# Mutating a nanobody against a DUF559 domain protein

The nanobody covered a helix and the loop leading into it on a DUF559 domain-containing protein from Candidatus Andersenbacteria. The helix presented a largely hydrophobic face, while the loop offered basic side chains, a methionine and exposed backbone.

Target sequence: MPYVYTRKDIQEIRSTLRKRMTVPELVFWTAVRDRKLKGYKFRRQYSVGRYVVDFYCSQARLGIEIDGESHFVDDQKEYDNVRGEYISALGIKVLRYTNEEIMKNLNGVLQDIGTHLP

Starting nanobody: QVQLQESGGGLVQAGGSLRLSCAASGRTSGIYIMAWFRQTPGKEREFVAAINLDDGSTLYADSVKGRLTISRGNAKNTVSLQMNVLKPDDTAVYYCAANDDEDGTNTTYWGQGTQVTVSS

Computed backbone of the complex, before any changes:
Amino acid sequence: MPYVYTRKDIQEIRSTLRKRMTVPELVFWTAVRDRKLKGYKFRRQYSVGRYVVDFYCSQARLGIEIDGESHFVDDQKEYDNVRGEYISALGIKVLRYTNEEIMKNLNGVLQDIGTHLP
Amino acid sequence: QVQLQESGGGLVQAGGSLRLSCAASGRTSGIYIMAWFRQTPGKEREFVAAINLDDGSTLYADSVKGRLTISRGNAKNTVSLQMNVLKPDDTAVYYCAANDDEDGTNTTYWGQGTQVTVSS
């Protein structure tokens, strides 16, 4: 069954992906958890079909990725393009920030994200 | 469940030093990051320092770089924060945090905090 994953298949994919947060991800999460950013709820490690987004706000259909790479194929560029097209087709916008942006300009990052939260 | 206990806080004069300690107890086998945050009244909790227990790498907030040092303690699942050349702006409640990845979970645990007060 191409493109349709059981709940078990998704769990296996997640178990092969990096699950541990980096320190920048912890810093970001501490700032947004418990509705701290404009009252919006963010979730960690949210499944979007067969892909996982580092952080996700369903109310705004907004994904956040922090210097993240989640590739298990040899052609990383094609994997990124396919993943990006899939997520975009579902009406989800993904914002990307570097580890340095989180660690050195967290307030600027949070302000930028806030402009995407209605 | 993981429990974290901070110690070593107190009153110190500006330019002085303190060493904070944090010990993790309970189900600790999945802990992979330990960190320090601090909070002053009316502000959000602010990152101070972290250590990745897998590879020993450390990260610091710019405001404390060169003055504060996080290191592993002698006991397993213990970290310390050596605080040198303290300034009144370092006055805060210091919280220990630990990230744990026990099978399919990724939970952040927090200590109760220890007060650091730096007088002029």
């Amino acid at each position: 069954m191409p493109y349709v994953y059981t709940r078990k298949d998704i769990q296996e994919i997640r178990s092969t992906l990096r699950k541990r947060m980096t320190v920048p991800e912890l810093v970001f999460w501490t700032a947004v958890r418990d509705r701290k950013l404009k009252g919006y709820k963010f979730r960690r490690q949210y499944s979007v079909g067969r892909y996982v987004v580092d952080f996700y706000c369903s109310q705004a259909r907004l994904g956040i990725e922090i210097d993240g790479e989640s590739h298990f194929v040899d052609d990383q560029k094609e994997y990124d393009n396919v993943r990006g097209e899939y997520i975009s087709a579902l009406g989800i916008k993904v914002l990307r920030y570097t580890n340095e942006e989180i660690m050195k300009n967290l307030n600027g990052v949070l302000q930028d994200i806030g402009t995407h939260l209605p | 469940q993981v429990q974290l206990q901070e110690s070593g806080g107190g009153l110190v004069q500006a330019g002085g030093s303190l060493r904070l300690s944090c010990a993790a107890s309970g189900r600790t086998s999945g802990i992979y990051i330990m960190a320090w945050f601090r909070q002053t009244p009316g502000k959000e909790r602010e990152f101070v320092a972290a250590i990745n227990l897998d590879d020993g790498s450390t990260l610091y907030a710019d405001s404390v770089k060169g003055r504060l040092t996080i290191s592993r303690g002698n006991a397993k699942n213990t970290v310390s924060l050596q605080m040198n050349v303290l300034k009144p702006d370092d006055t805060a409640v210091y919280y220990c945090a630990a990230n744990d990845d026990e099978d399919g979970t990724n939970t952040t645990y927090w200590g109760q905090g220890t007060q650091v007060t730096v007088s002029s």

Residues are numbered sequentially along each chain, with no antibody numbering scheme. All structures and outcomes here were predicted by computer, and none was tested experimentally.

At the start, binder residues Phe37, Phe47, Ala50, Leu59 and Trp110 lay over a patch that included target Val23, Leu26, Val27, Thr30 and Met103. All three CDRs reached the target loop around Arg20. Each variant was made from the best design so far, the working design, and compared with it.

## 1. Gly30→Ala

Gly30 in the binder's CDR1 only grazed target Arg20. Alanine left predicted binding essentially unchanged and was not kept. Its contact with Arg20 was just as marginal, so the added methyl group probably had little to bury.

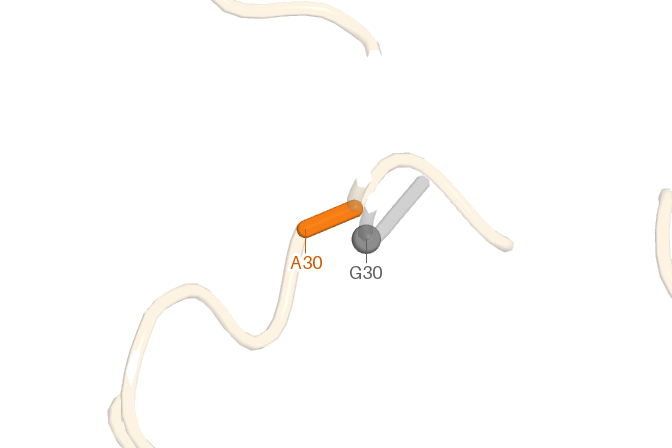
Gly30→Ala, with the old residue in gray and the new in orange; target residues, blue in other close-ups, are too distant to be drawn. Throughout, dashed lines are the polar contacts of just the one model drawn; the discussion ignores those that don't recur across predictions.

## 2. Ile33→Trp

Ile33, also in CDR1, rested against target Thr22 and Val23, where the helix begins. Tryptophan was predicted to diminish binding severely. The nanobody could no longer be placed with confidence, perhaps because an indole was too large for the space that isoleucine had filled.

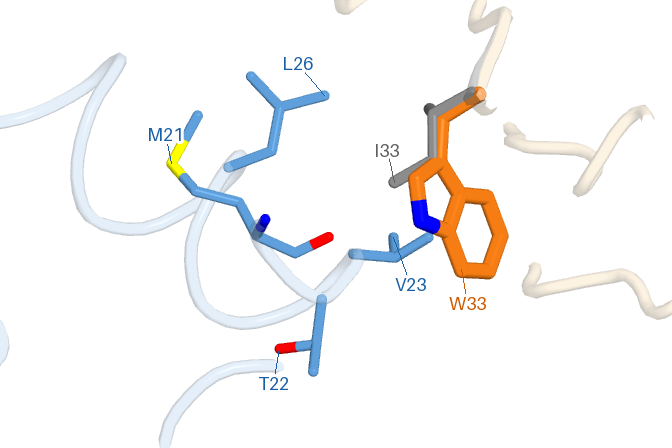
Ile33→Trp laid onto the earlier pose, with target Met21, Thr22, Val23 and Leu26.

## 3. Ala35→Asp

Binder Ala35 made a glancing contact with target Leu26. With aspartate there, predicted binding fell steeply, and no reliable pose emerged. A carboxylate beside that leucine would probably have to shed water without finding a polar partner in return.

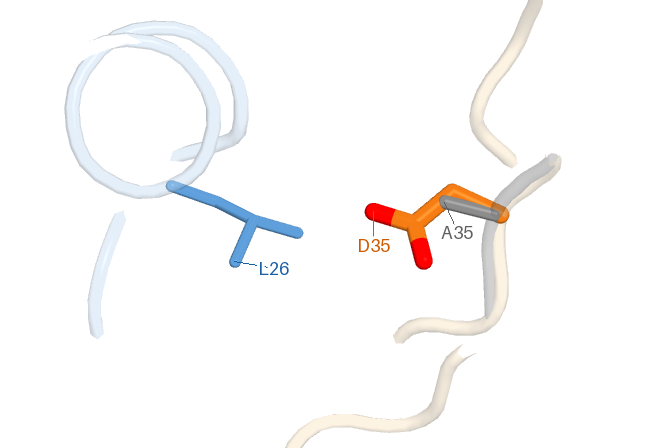
Ala35→Asp superimposed on the earlier pose, beside target Leu26.

## 4. Asn99→Asp

Asn99 in CDR3 leaned on target Leu26. The mutation to aspartate was predicted to diminish binding greatly, leaving the arrangement of the complex uncertain. Since the two side chains have almost the same shape, the likely cause was the charge, again brought close to a hydrophobic surface.

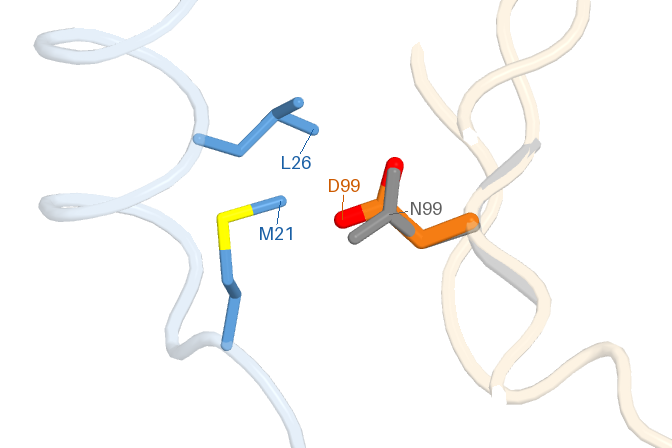
Asn99→Asp laid onto the earlier pose, with target Met21 and Leu26.

## 5. Asn106→Leu

Asn106 in CDR3 hydrogen-bonded to the backbone of target Lys19. It also lay against target Arg44 and bonded to it through its own backbone. Leucine brought a large loss in predicted binding, with no dependable pose. Although similar in size, its side chain cannot form hydrogen bonds, which suggested that the amide helped anchor CDR3 to the target loop.

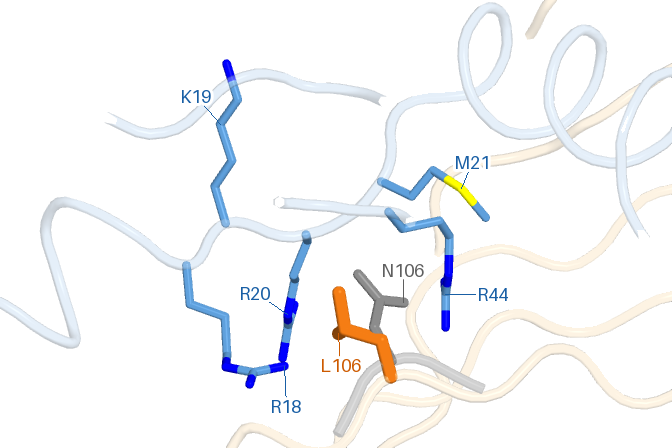
Asn106→Leu among target Arg18, Lys19, Arg20, Met21 and Arg44.

## 6. Asn106→Asp

The same binder asparagine, with its bonds to target Lys19 and Arg44, next became aspartate. This was predicted to diminish binding sharply, and the variant found no convincing placement. An acid might seem suited to such a basic loop, but aspartate lacks the amide's hydrogen-bond donor, which a backbone carbonyl on the target may have needed.

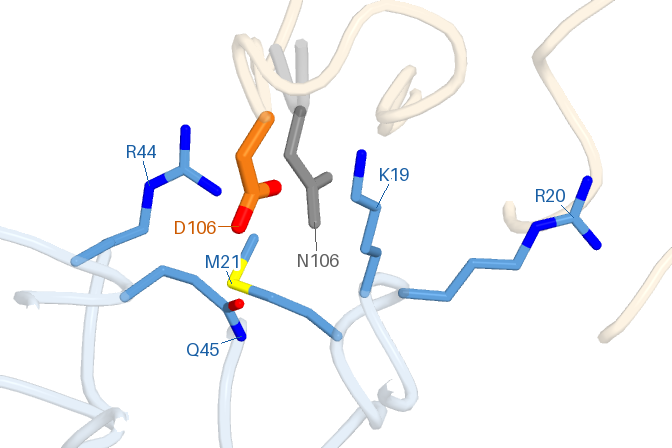
Asn106→Asp overlaid on the earlier pose, with target Lys19, Arg20, Met21, Arg44 and Gln45.

## 7. Asp101→Phe

Asp101 in CDR3 lay alongside target Arg20 and formed a salt bridge with it. Predicted binding was far weaker with phenylalanine. No trustworthy pose remained to inspect, but a bulky ring with no polar atoms was plausibly a poor match for this charged, exposed loop.

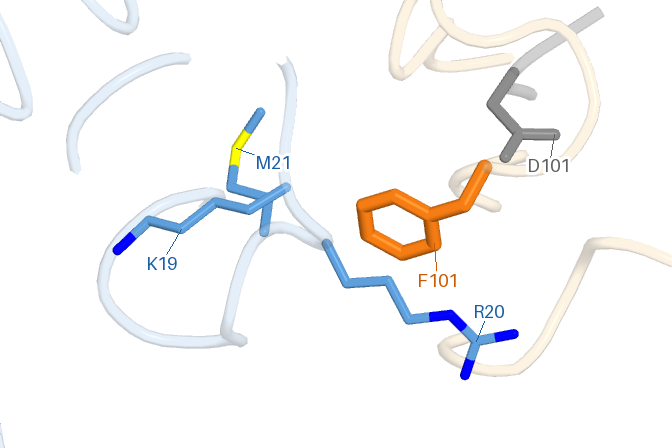
Asp101→Phe near target Lys19, Arg20 and Met21.

## 8. Asp54→Trp

From CDR2, Asp54 made its own salt bridge to target Arg20. Tryptophan was predicted to diminish binding, so the starting sequence remained the working design. The nanobody adopted a different pose, in which Trp54 had no consistent contact with the target. It had apparently given up a useful charge pair for nothing.

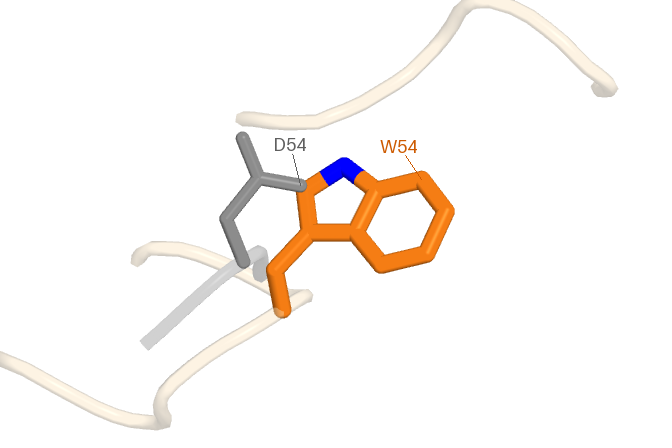
Asp54→Trp, with the old binder laid onto the new pose and no target residue near enough to be drawn.

## 9. Asp101→His

Binder Asp101, still paired with target Arg20, was now replaced by histidine. The mutation was predicted to boost binding and entered the working design.

The salt bridge from this position was gone, but His101 lay against target Arg18 and Arg20 and hydrogen-bonded to the Arg18 backbone. Binder Asn106 also gained a bond to the backbone of target Met21. Histidine offers both a flat ring and polar nitrogens, and the contrast with phenylalanine suggested that this position needed a polar interaction, though not necessarily a negative charge.

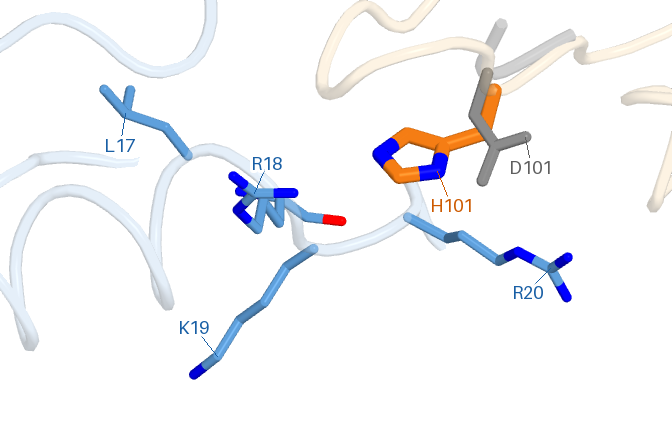
Asp101→His with target Leu17, Arg18, Lys19 and Arg20.

## 10. Thr108→Ile

Thr108, late in CDR3, touched target Leu26. Isoleucine was predicted to diminish binding heavily, and threonine stayed. The variant had no well-defined pose. The contacts did not explain this, since isoleucine keeps threonine's β-branching and would ordinarily suit a neighbouring leucine.

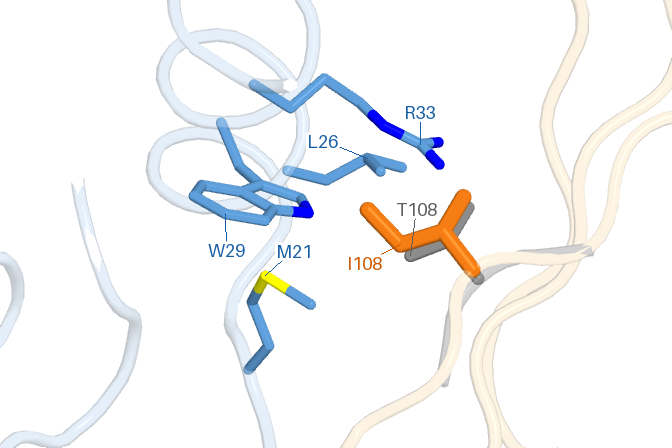
Thr108→Ile laid onto the earlier pose, with target Met21, Leu26, Trp29 and Arg33.

## 11. Asn99→Leu

Binder Asn99 still held its polar side chain against target Leu26. Exchanging it for leucine gave a predicted boost in binding, and Leu99 was carried forward with His101.

The leucine contacted target Met21 as well as Leu26, and elsewhere binder Asp62 gained a salt bridge to target Lys104. A hydrocarbon of roughly asparagine's size and shape could probably cover those hydrophobic side chains without the cost of burying an amide.

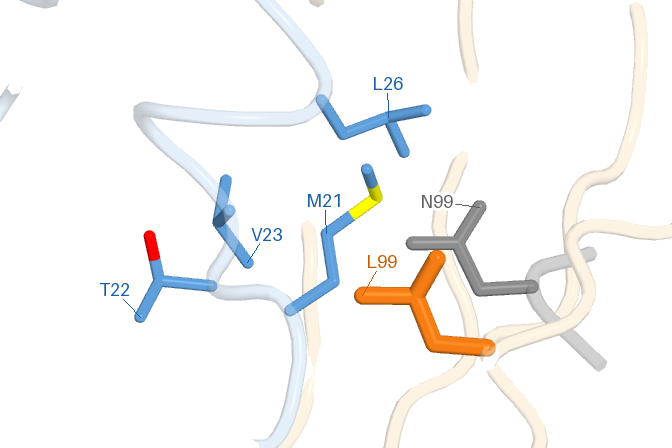
Asn99→Leu facing target Met21, Thr22, Val23 and Leu26.

## 12. His101→Asp

In the new working design, His101 was in contact with target Arg20 alone. Returning it to aspartate made little difference to predicted binding, and histidine was retained. Asp101 restored the salt bridge to Arg20, while the backbone of binder Asn106 regained its bond to target Arg44. With Leu99 present, the two polar residues seemed to be comparable ways of holding the loop.

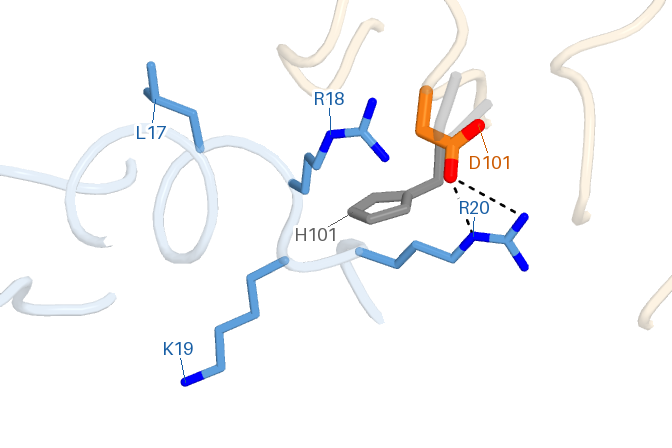
His101→Asp with target Leu17, Arg18, Lys19 and Arg20.

## 13. Tyr32→Phe

Tyr32 in CDR1 sat against target Arg20 and hydrogen-bonded to the backbone of target Met21. The phenylalanine variant was predicted to bind about as well, and tyrosine stayed. The ring kept its Arg20 contact but lost the bond, while binder His101 picked up contact with target Lys19. The hydroxyl therefore appeared dispensable in this setting.

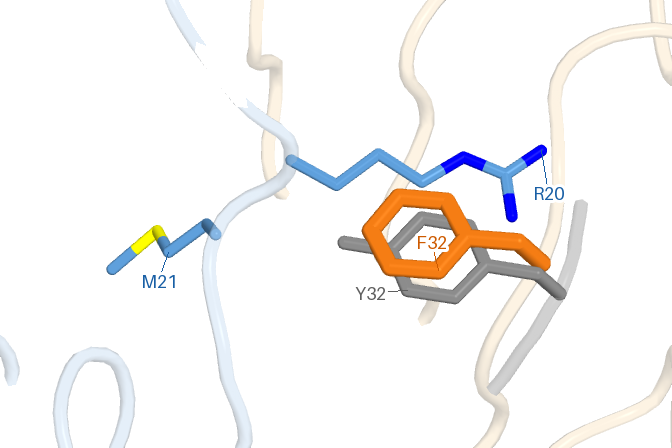
Tyr32→Phe beside target Arg20 and Met21.

## 14. Thr108→Ile

Binder Thr108, resting on target Leu26, was again changed to isoleucine, now in the design containing Leu99. The mutation was predicted to boost binding and was kept.

Ile108 reached target Met21 and Trp29 in addition to Leu26, although the salt bridge from binder Asp62 to target Lys104 disappeared. This variant differed from variant 10 only at position 99, so the effect of isoleucine depended on that residue. Leu99 and Ile108 both touched Met21 and Leu26, and may have formed a continuous hydrophobic cluster that asparagine could not support.

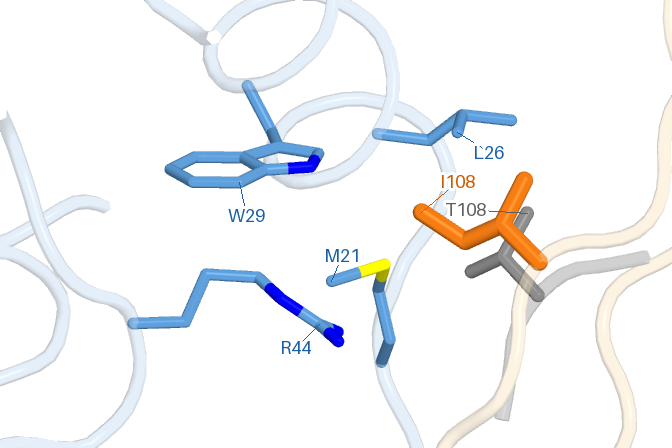
Thr108→Ile with target Met21, Leu26, Trp29 and Arg44.

## 15. Leu99→Gln

Binder Leu99 spanned target Met21 and Leu26. A large drop in predicted binding followed its replacement with glutamine. Gln99 touched the same residues, so the contacts alone did not account for the loss. More likely, the penalty came from putting an amide back into nonpolar surroundings.

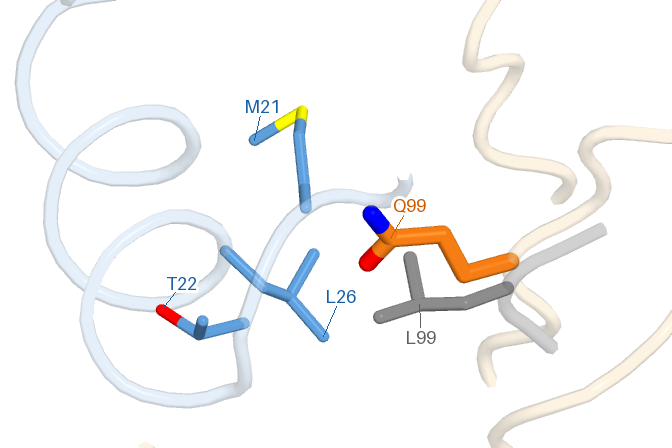
Leu99→Gln against target Met21, Thr22 and Leu26.

## 16. Leu99→Phe

Phenylalanine was then put in place of binder Leu99, over target Met21 and Leu26. It was predicted to diminish binding greatly. The ring kept Leu26 but traded Met21 for target Val23, and binder Phe37 and Trp110 both lost contact with target Thr30. Binder Arg45 also moved away from the like-charged target Arg33, evidently without making up the difference. The larger side chain may have levered the framework off the helix.

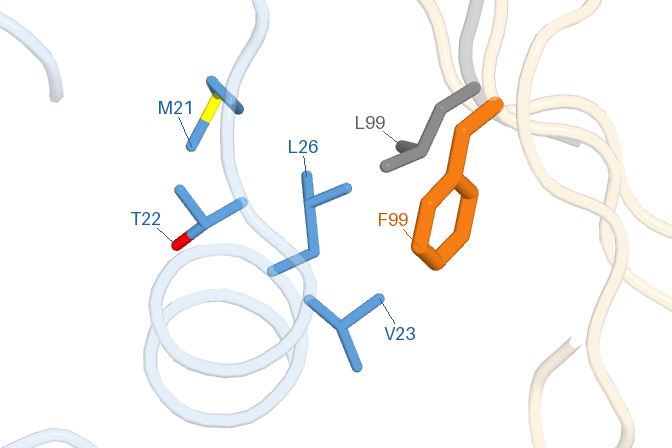
Leu99→Phe with target Met21, Thr22, Val23 and Leu26.

## 17. Asn106→Gln

By now, binder Asn106 hydrogen-bonded to the backbones of target Lys19 and Met21 and lay against Arg20 and Met21. Glutamine had no appreciable effect on predicted binding and was not adopted. It kept only the bond and contact with Met21. Unlike leucine and aspartate, tried in an earlier background, it preserved a neutral amide donor, which may explain why it was tolerated.

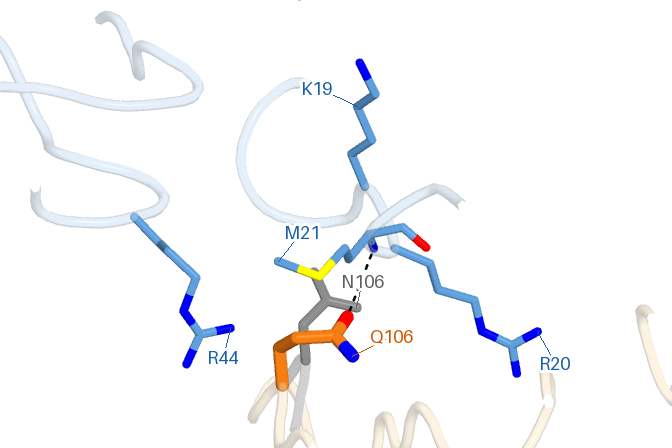
Asn106→Gln near target Lys19, Arg20, Met21 and Arg44.

## 18. Leu99→Tyr

Binder Leu99, in contact with target Met21 and Leu26, was changed to tyrosine. Binding was predicted to diminish drastically, and leucine remained. No credible pose was found. Tyrosine probably combined phenylalanine's excess bulk with the cost of burying a polar group.

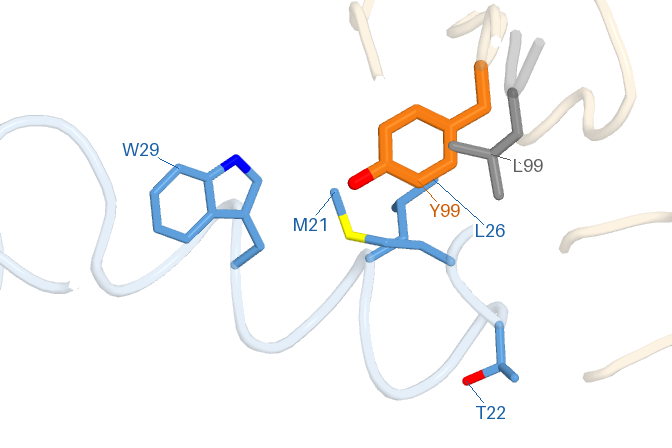
Leu99→Tyr with target Met21, Thr22, Leu26 and Trp29.

## The resulting design and what the target favored

The best design was variant 14, carrying Asn99→Leu, Asp101→His and Thr108→Ile, all in CDR3. It was predicted to bind far better than the starting nanobody, and its interface was modelled with confidence.

Final sequence: QVQLQESGGGLVQAGGSLRLSCAASGRTSGIYIMAWFRQTPGKEREFVAAINLDDGSTLYADSVKGRLTISRGNAKNTVSLQMNVLKPDDTAVYYCAALDHEDGTNTIYWGQGTQVTVSS

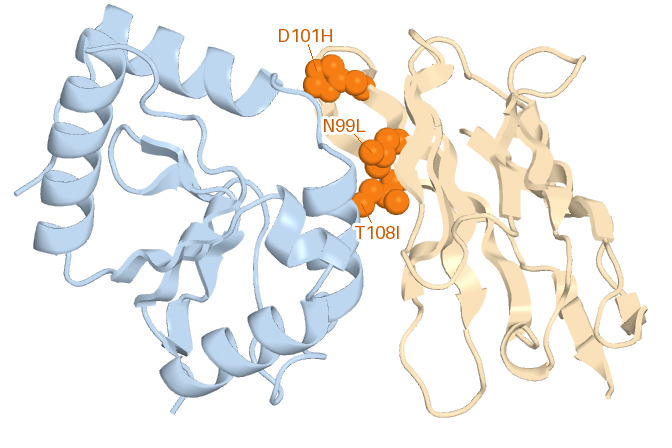
The final complex, with the target in pale blue, the binder in pale orange and the side chains that differ from the start as orange spheres.

The predictions favored medium-sized aliphatic side chains over target Met21, Leu26 and Trp29: leucine at binder position 99 and, once that was present, isoleucine at 108. Binder Ile33, Phe37, Phe47, Ala50, Leu59 and Trp110 covered the rest of the helical face, although of these only Ile33 was varied.

Along the target loop from Arg18 to Met21, the predictions favored polar partners: histidine or aspartate at binder position 101, a neutral amide at 106 for the exposed backbone, and Asp54 opposite target Arg20. Either tyrosine or phenylalanine served at position 32.

They disfavored acids at binder positions 35, 99 and 106, amides or aromatic rings at 99, tryptophan at 33 or 54, and the purely hydrophobic side chains tried at 101 and 106. In the models, this target wanted snug hydrophobic packing on its helix and hydrogen-bonding or charged partners along its loop.